Substitutions in a minibinder against a DUF1905 protein

The target was a DUF1905 domain-containing protein from Actinomycetes, possibly a single domain of a longer chain.

Target sequence: MDVDFEARLRLWDARKHDSWTFVDLPTDLADEIADAAEGVSRGFGSVRVEATIGTTTWRTSIFPGAETYVLPIKAAVRRRESVEAGDVARVRLRLVDVDGPA

Starting binder, 92 residues: QRRRRRRLRRRRRRIARILRRVLRRKLRKKYAKRGSTAAAEREIARLFRSMYNMLMYFFMQYASKVGLSPGAAEAEEELEEEVEDAVDDFLD

Predicted complex (target, then binder):
């Protein structure tokens, strides 16, 4: 399952110096992802993904948040792609482990 | 209700123990080349506080959405792998 969307990078807690950076997935994708990941989700309900921003692809997880999944954006990716909290980035995700025999 | 809170506290302690173990393993290895144990311990403590609350937030959100008991059994090895993956995803 592949999804492609634009999202704004935001801080987990803007009051903290060492706050993490992430994006929220579009809320209309949340149910579709949950259905596709049924039976293969990991701890905390997380779903393994291969994520791409710009030219950088990395393996990570999305986590269920209050209204939709969230994707943490690690510092190495942010440095390579020159993005920071407040910016809008185009994100591509491929759900791993959900591809069974067709 | 009291049983539910007791199980949640046990899960929190387990996650805290595992996170601390993982952070020490990774950061002591990183700082061993620089010979600075105090810097490693300060960074471990700082990252633990930041990551623990975030991991517990994700746990609480998931448990609430699916109605799972917070005390549901999970093999420690699987939980440690998930915590280690999360640490790798966030440390960089």
């Amino acid at each position: 399952m592949d999804v492609d969307f634009e999202a704004r990078l935001r801080l987990w807690d803007a009051r903290k110096h060492d706050s993490w950076t992430f994006v929220d997935l579009p809320t209309d994708l949340a149910d579709e992802i949950a259905d596709a990941a049924e039976g293969v989700s990991r701890g905390f309900g997380s779903v393994r993904v291969e994520a791409t921003i710009g030219t950088t692809t990395w393996r990570t997880s999305i986590f269920p948040g209050a209204e939709t999944y969230v994707l943490p954006i690690k510092a190495a990716v942010r440095r390579r792609e020159s993005v920071e909290a407040g910016d809008v980035a185009r994100v591509r995700l491929r759900l791993v482990d959900v591809d069974g025999p067709a | 209700q009291r049983r539910r809170r007791r199980r949640l506290r046990r899960r929190r302690r387990r996650i805290a123990r595992i996170l601390r173990r993982v952070l020490r393993r990774k950061l002591r290895k990183k700082y061993a080349k620089r010979g600075s144990t105090a810097a490693a311990e300060r960074e471990i403590a700082r990252l633990f506080r930041s990551m623990y609350n975030m991991l517990m937030y994700f746990f609480m959100q998931y448990a609430s959405k699916v109605g799972l008991s917070p005390g549901a059994a999970e093999a420690e090895e699987e939980l440690e792998e998930e915590v280690e993956d999360a640490v790798d995803d966030f440390l960089d």

The target site combined strand residues (including R48, S61, F63, P64, V70 and P72) with loops carrying W12, W20 and the glycine-rich stretch S41 to S46, and a helix bearing A75, A76 and R79.

All complexes were modeled, and every binding outcome is a prediction drawn from those models, not a measurement. Each design was made from and compared with the template, the best binder up to that point. The first template was the starting three-helix binder, which had no reliable placement on the target.

Design 1. L79->F/D92->E left predicted binding about unchanged. The substitutions put an aromatic ring in helix 3 and lengthened the acidic residue at the binder's C terminus. The binder still could not be placed reliably, so there were no contacts to interpret, and neither was kept.

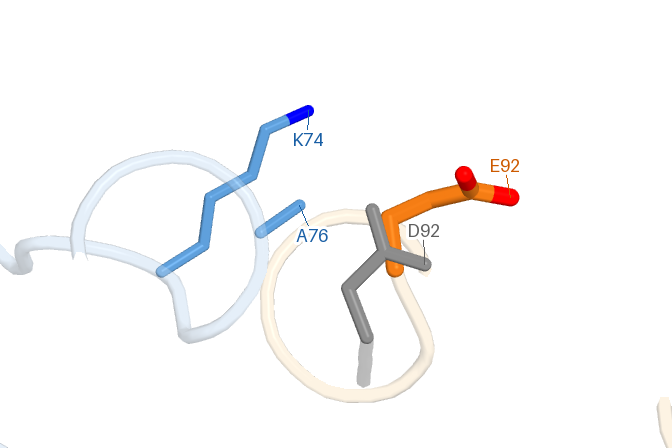
D92->E with target K74 and A76; in the close-ups, the old side chain is gray, the new one orange and target residues blue. Here and below, any dashes link polar atoms that lie close in one sampled model; the text goes by what most predictions agree on, which may be fewer bonds.

Design 2. Q61->L/K65->T came out behind in the prediction. Two long polar side chains in helix 2 gave way to a hydrophobic one and a short, branched one. With no dependable pose before or after, contacts could not explain the loss. The starting binder remained the template.

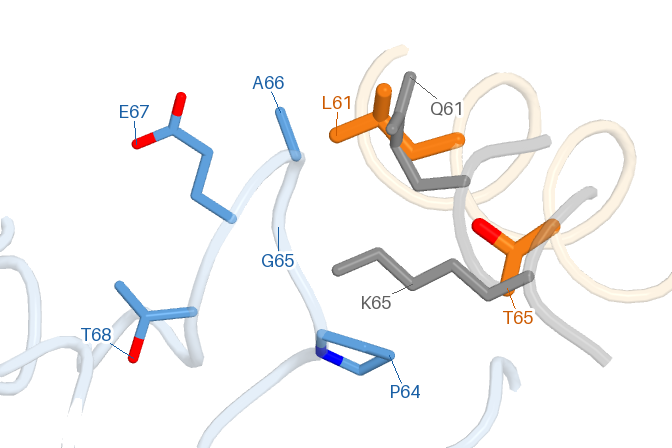
Q61->L/K65->T with target residues P64 to T68.

Design 3. Y62->F/V83->I gave a predicted gain, and the binder now took a defined position. F62 in helix 2 lay against target G43, F44, G45 and P64, while I83 in helix 3 met target F44. Removing a hydroxyl and adding a carbon plausibly made a better nonpolar surface around F44, though the two effects could not be separated. This became the template.

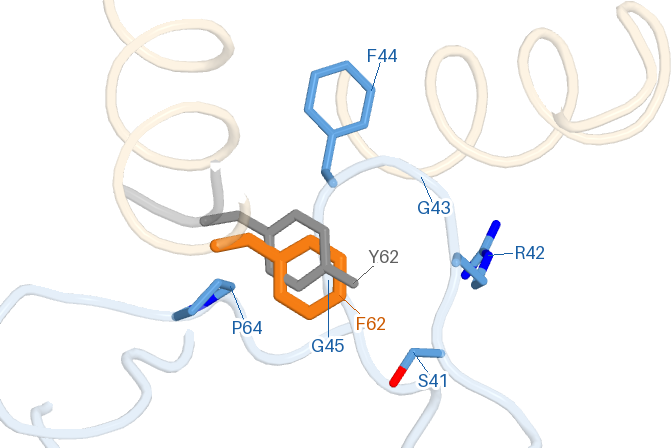
Y62->F with target residues S41 to G45 and P64.

Design 4. F58->Y/D85->E was predicted to weaken binding greatly, and the defined pose disappeared. In the template, F58 of helix 2 sat against target W12, F63 and V70, and D85 of helix 3 formed a salt bridge with target R42 and touched R48. A hydroxyl may have been costly in that nonpolar patch, or the longer acid may have fitted poorly. Both were dropped.

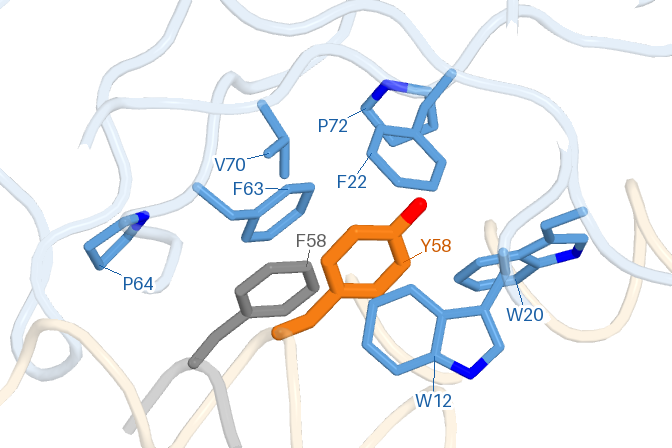
F58->Y among target W12, W20, F22, F63, P64, V70 and P72.

Design 5. With E82->Y/D89->L, predicted affinity fell sharply and the binder lost its placement. Both acids lay in helix 3. E82 had hydrogen-bonded to target S46 and the backbone of G43 and F44. D89 had paired with target R48 and hydrogen-bonded to T60 and the S61 backbone. Neither replacement could reproduce a carboxylate's bonding, but this design alone could not show which mattered. The template stood.

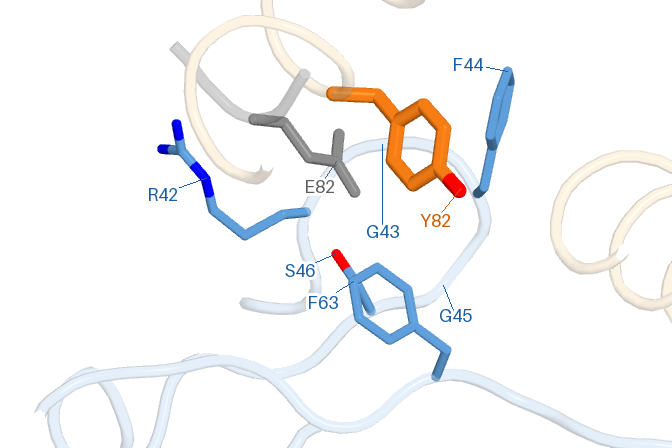
E82->Y with target residues R42 to S46 and F63.

Design 6. S50->V produced a predicted loss and was not kept. The helix 2 serine had rested against target W20, whereas valine only grazed D18. Binder F90 also lost contact with target F63 and P72. A branched side chain may have fitted poorly beside the tryptophan and disturbed the neighboring packing.

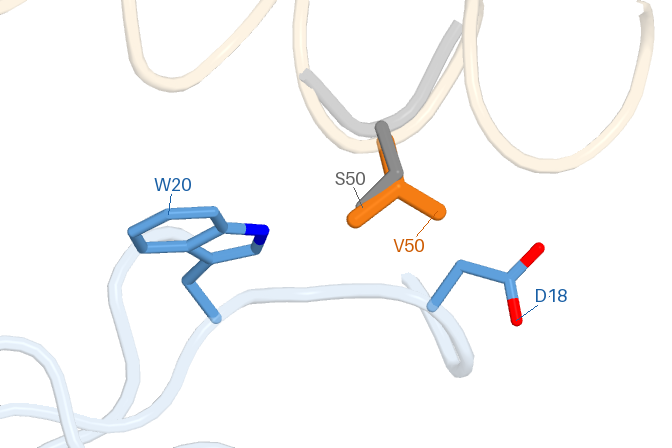
S50->V near target D18 and W20, with the old binder laid onto the new pose.

Design 7. L55->Y/L91->V came out far behind in the prediction, with no reliable pose. L55 in helix 2 had leaned on target F44, and L91 in the binder's tail had only brushed W20. A bulky, polar-tipped ring crowding F44 was a plausible cause, although the shorter residue at 91 could have contributed. Both leucines stayed.

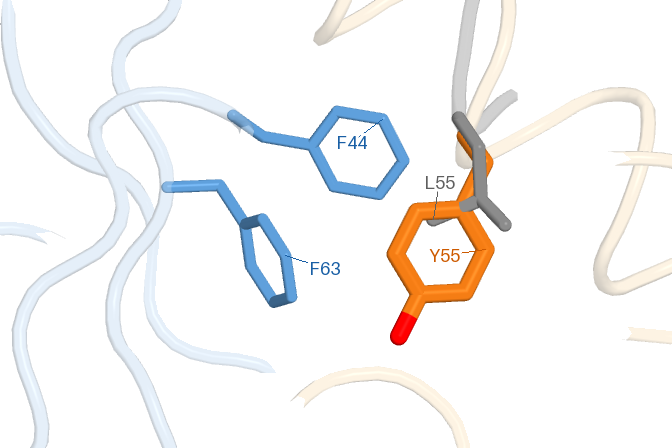
L55->Y with target F44 and F63.

Design 8. Predicted affinity rose with E74->P. The glutamate, in the binder loop before helix 3, had made no consistent target contact, and proline just skimmed target G43. Binder D89 also gained a hydrogen bond to target S61. So little direct contact suggested an indirect benefit, perhaps because proline restricted the loop and helped position the helix. P74 was carried forward.

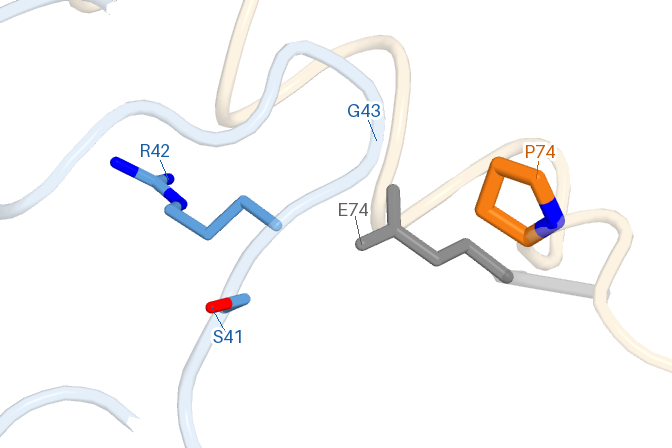
E74->P with target S41, R42 and G43.

Design 9. Y57->E/A86->P was predicted to weaken binding, and the pose shifted. Y57 in helix 2 had lain against target W12 and hydrogen-bonded to the A66 backbone; glutamate made only a glancing contact with K16. P86 kept alanine's contact with target F63 and added W20. Other binder residues found new partners, but L55 left target F44 and R46 lost its salt bridge to target D18. Either the missing ring or a proline straining helix 3 could have been responsible, and neither substitution was kept.

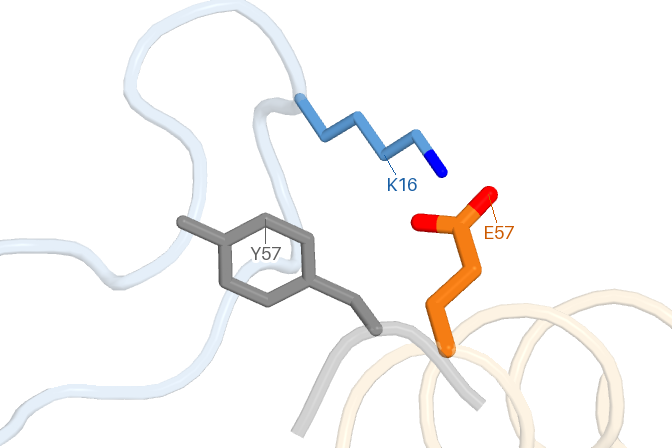
Y57->E near target K16, with the old binder laid onto the new pose.

Design 10. D89->A came out ahead in the prediction and became the template. This helix 3 position gave up a salt bridge with target R48 and hydrogen bonds to T60 and S61, and the alanine settled against F63. Binder E81 took over the pairing with R48, and E82 added contact with target S46. The aspartate's bonds may not have repaid the cost of stripping water from its charge, and alanine also favors a helix. In hindsight, E82->Y looked the likelier problem in design 5, though leucine at 89 was never tested alone.

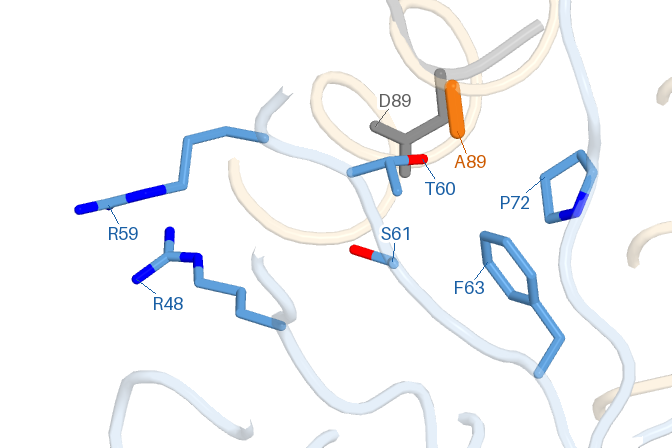
D89->A with target R48, R59, T60, S61, F63 and P72.

Design 11. Q61->N brought a large predicted loss. The helix 2 glutamine had lain along target P64, G65 and A66. The shorter asparagine no longer reached A66 but made backbone hydrogen bonds to P64 and G65. Elsewhere, binder L47 and M54 lost contact with target W20 and F22 respectively, and E82 lost a bond to the S46 backbone. The new bonds may have come at the expense of the wider fit in this template, which kept Q61.

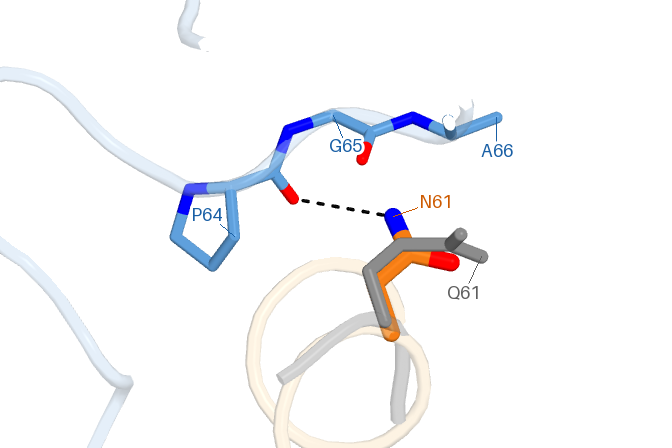
Q61->N with target P64, G65 and A66.

Design 12. M54->L/D85->N was predicted to strengthen binding. L54 in helix 2 kept methionine's contacts with target W12 and W20 but not F22. N85 in helix 3 gave up salt bridges with target R42 and R48 and only skirted R48 and S61, while binder F62 gained contact with R42. A less flexible hydrophobic residue between the tryptophans could have helped, as could one less charge at the interface. The pair entered the template together, with the credit undivided.

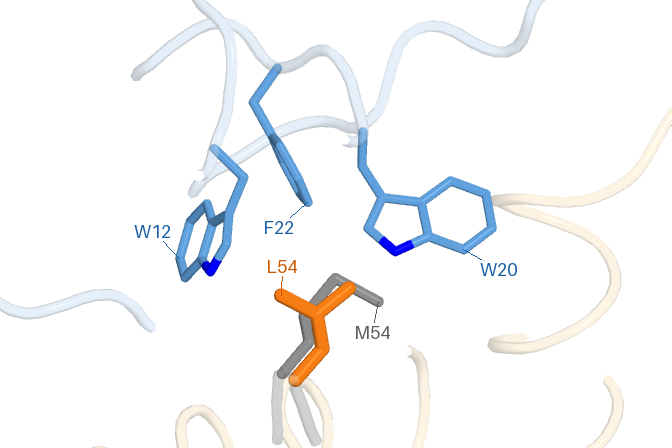
M54->L with target W12, W20 and F22.

Design 13. Predicted affinity fell with E82->Q. In helix 3, the glutamate had hydrogen-bonded to the target backbone all along G43 to S46, and to the S46 side chain. Of these bonds, glutamine retained only that to G43. Since the side chains are similar in size, the loop probably favored the carboxylate, whose oxygens can both accept bonds from backbone NH groups. E82 stayed.

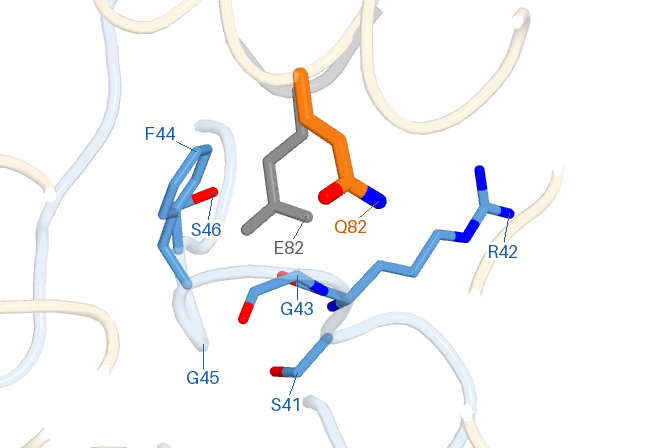
E82->Q with target residues S41 to S46.

Design 14. Q61->N/F90->L came out about level in the prediction and was not adopted. N61 again hydrogen-bonded to the backbone of target P64 and G65. At the end of helix 3, L90 kept contact with target W20 and P72, lost F63, and added a hydrogen bond from its backbone to W20. The large loss of design 11 did not recur, so the cost of asparagine apparently depended on context, either the newer template or the accompanying leucine.

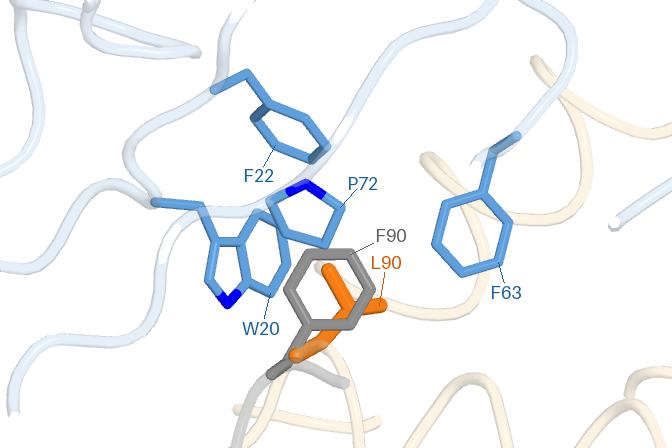
F90->L with target W20, F22, F63 and P72.

Design 15. E82->D was predicted to weaken binding severely and was discarded. Aspartate kept the charge and a hydrogen bond to target S46, and it met S61 and F63, but all the bonds to the G43 to S46 backbone were gone. It was probably too short to reach from helix 3 into the loop. Together with design 13, this suggested that the position needed both the charge and the length of glutamate.

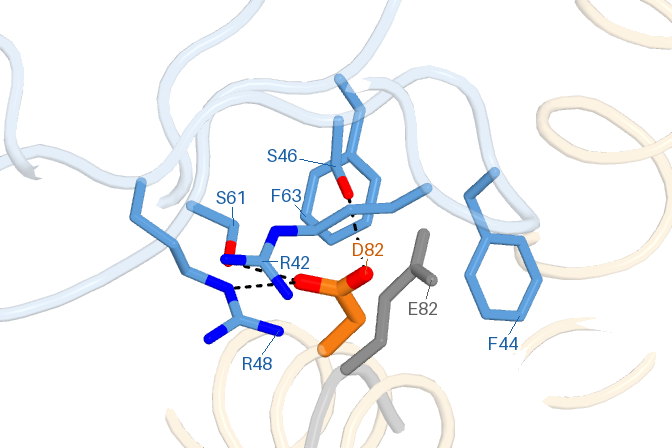
E82->D with target R42, F44, S46, R48, S61 and F63, with the old binder laid onto the new pose.

Design 16. R4->L/F90->L made no clear difference to predicted affinity, and the template stood. Position 4 in helix 1 had no lasting target contact as either residue. L90 again held target W20 and P72 without F63, while the backbone of binder D88 and L91 gained hydrogen bonds to target K74. As in design 14, a smaller hydrophobic residue seemed tolerable at 90.

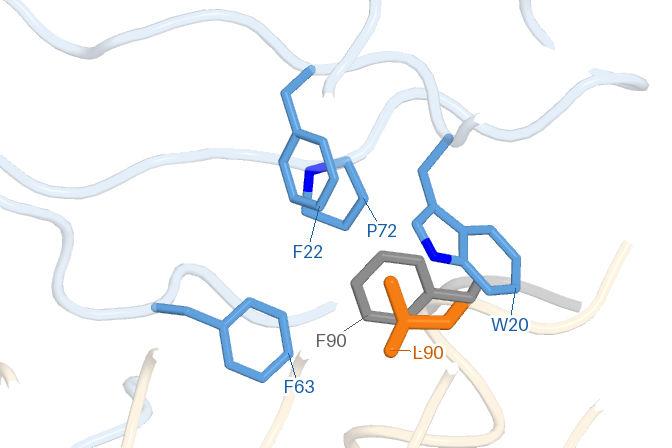
F90->L beside target W20, F22, F63 and P72.

Design 17. F58->L fell far behind in the prediction. The helix 2 phenylalanine had spanned target W12, F63, P64 and V70, whereas leucine reached only F63. Binder Q61 also lost contact with target P64, and F62 with R42. Hydrophobicity alone was evidently not enough, and the patch seemed to need the broad ring, which was retained.

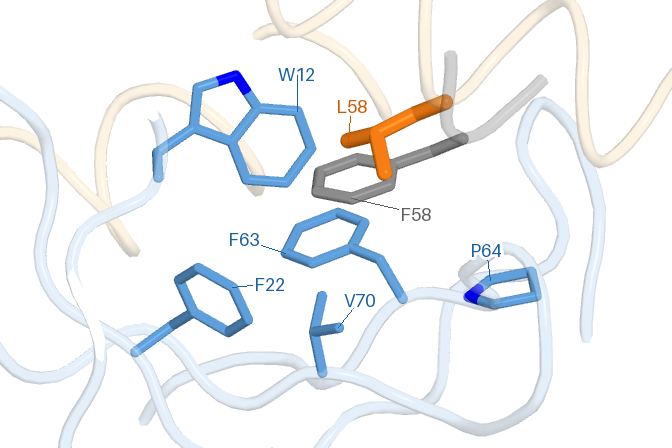
F58->L with target W12, F22, F63, P64 and V70.

Design 18. L47->V/F62->I resulted in a predicted loss. Both substitutions shortened helix 2 side chains. V47 no longer reached target W20, and I62 kept target F44 and G45 but lost R42 and G43. A flat ring probably covered the glycine-rich loop better than a branched chain, although either lost contact could have accounted for the result. Neither was kept.

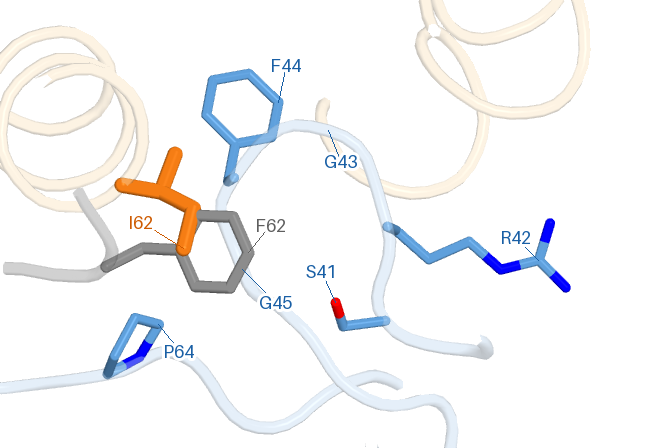
F62->I with target residues S41 to G45 and P64.

The best binder overall was design 12, carrying M54->L/Y62->F/E74->P/V83->I/D85->N/D89->A. It came out far ahead of the start in the prediction, with a well-defined modeled interface.

Final sequence: QRRRRRRLRRRRRRIARILRRVLRRKLRKKYAKRGSTAAAEREIARLFRSMYNLLMYFFMQFASKVGLSPGAAPAEEELEEEIENAVDAFLD

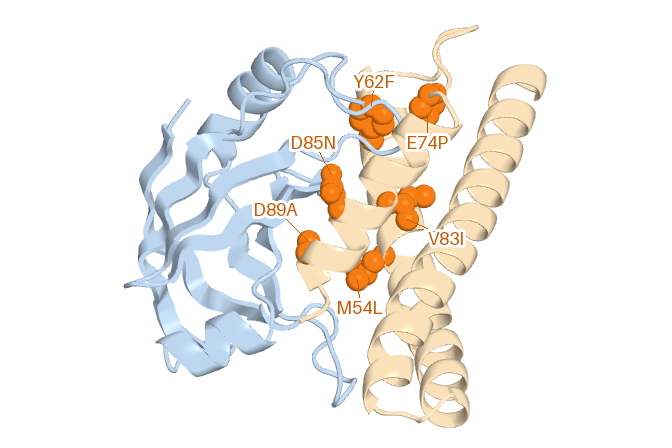
The final complex, with the target pale blue, the binder pale orange and side chains that differ from the start shown as orange spheres.

For this target, the predictions favored a largely nonpolar face on helices 2 and 3 with a precisely placed acid. The clearest requirements were glutamate at binder position 82, bonding to the target's G43 to S46 backbone, and phenylalanine at 58, covering target W12, F63, P64 and V70. Binder L55, F62, L79, I83 and A86 surrounded target F44, while L47, S50, L54, F90 and L91 gathered around target W20, and Y57 lay against W12. Many of these were tested only in pairs or not at all, so their individual preferences were less certain.

The predictions also preferred alanine to aspartate at binder position 89 and proline to glutamate at 74. Glutamine was the safer choice at 61, and 90 appeared to accept leucine. Salt bridges from binder R46, E78 and D92 to target D18, R42 and R79 respectively bordered the final interface, but two improved designs gave up other salt bridges, so a charge pair was not in itself a predicted advantage. The changes to avoid were shortening or neutralizing E82, shrinking F58 and putting valine at 50; on weaker evidence from paired substitutions, so were tyrosine at 55, 58 or 82 and proline within helix 3.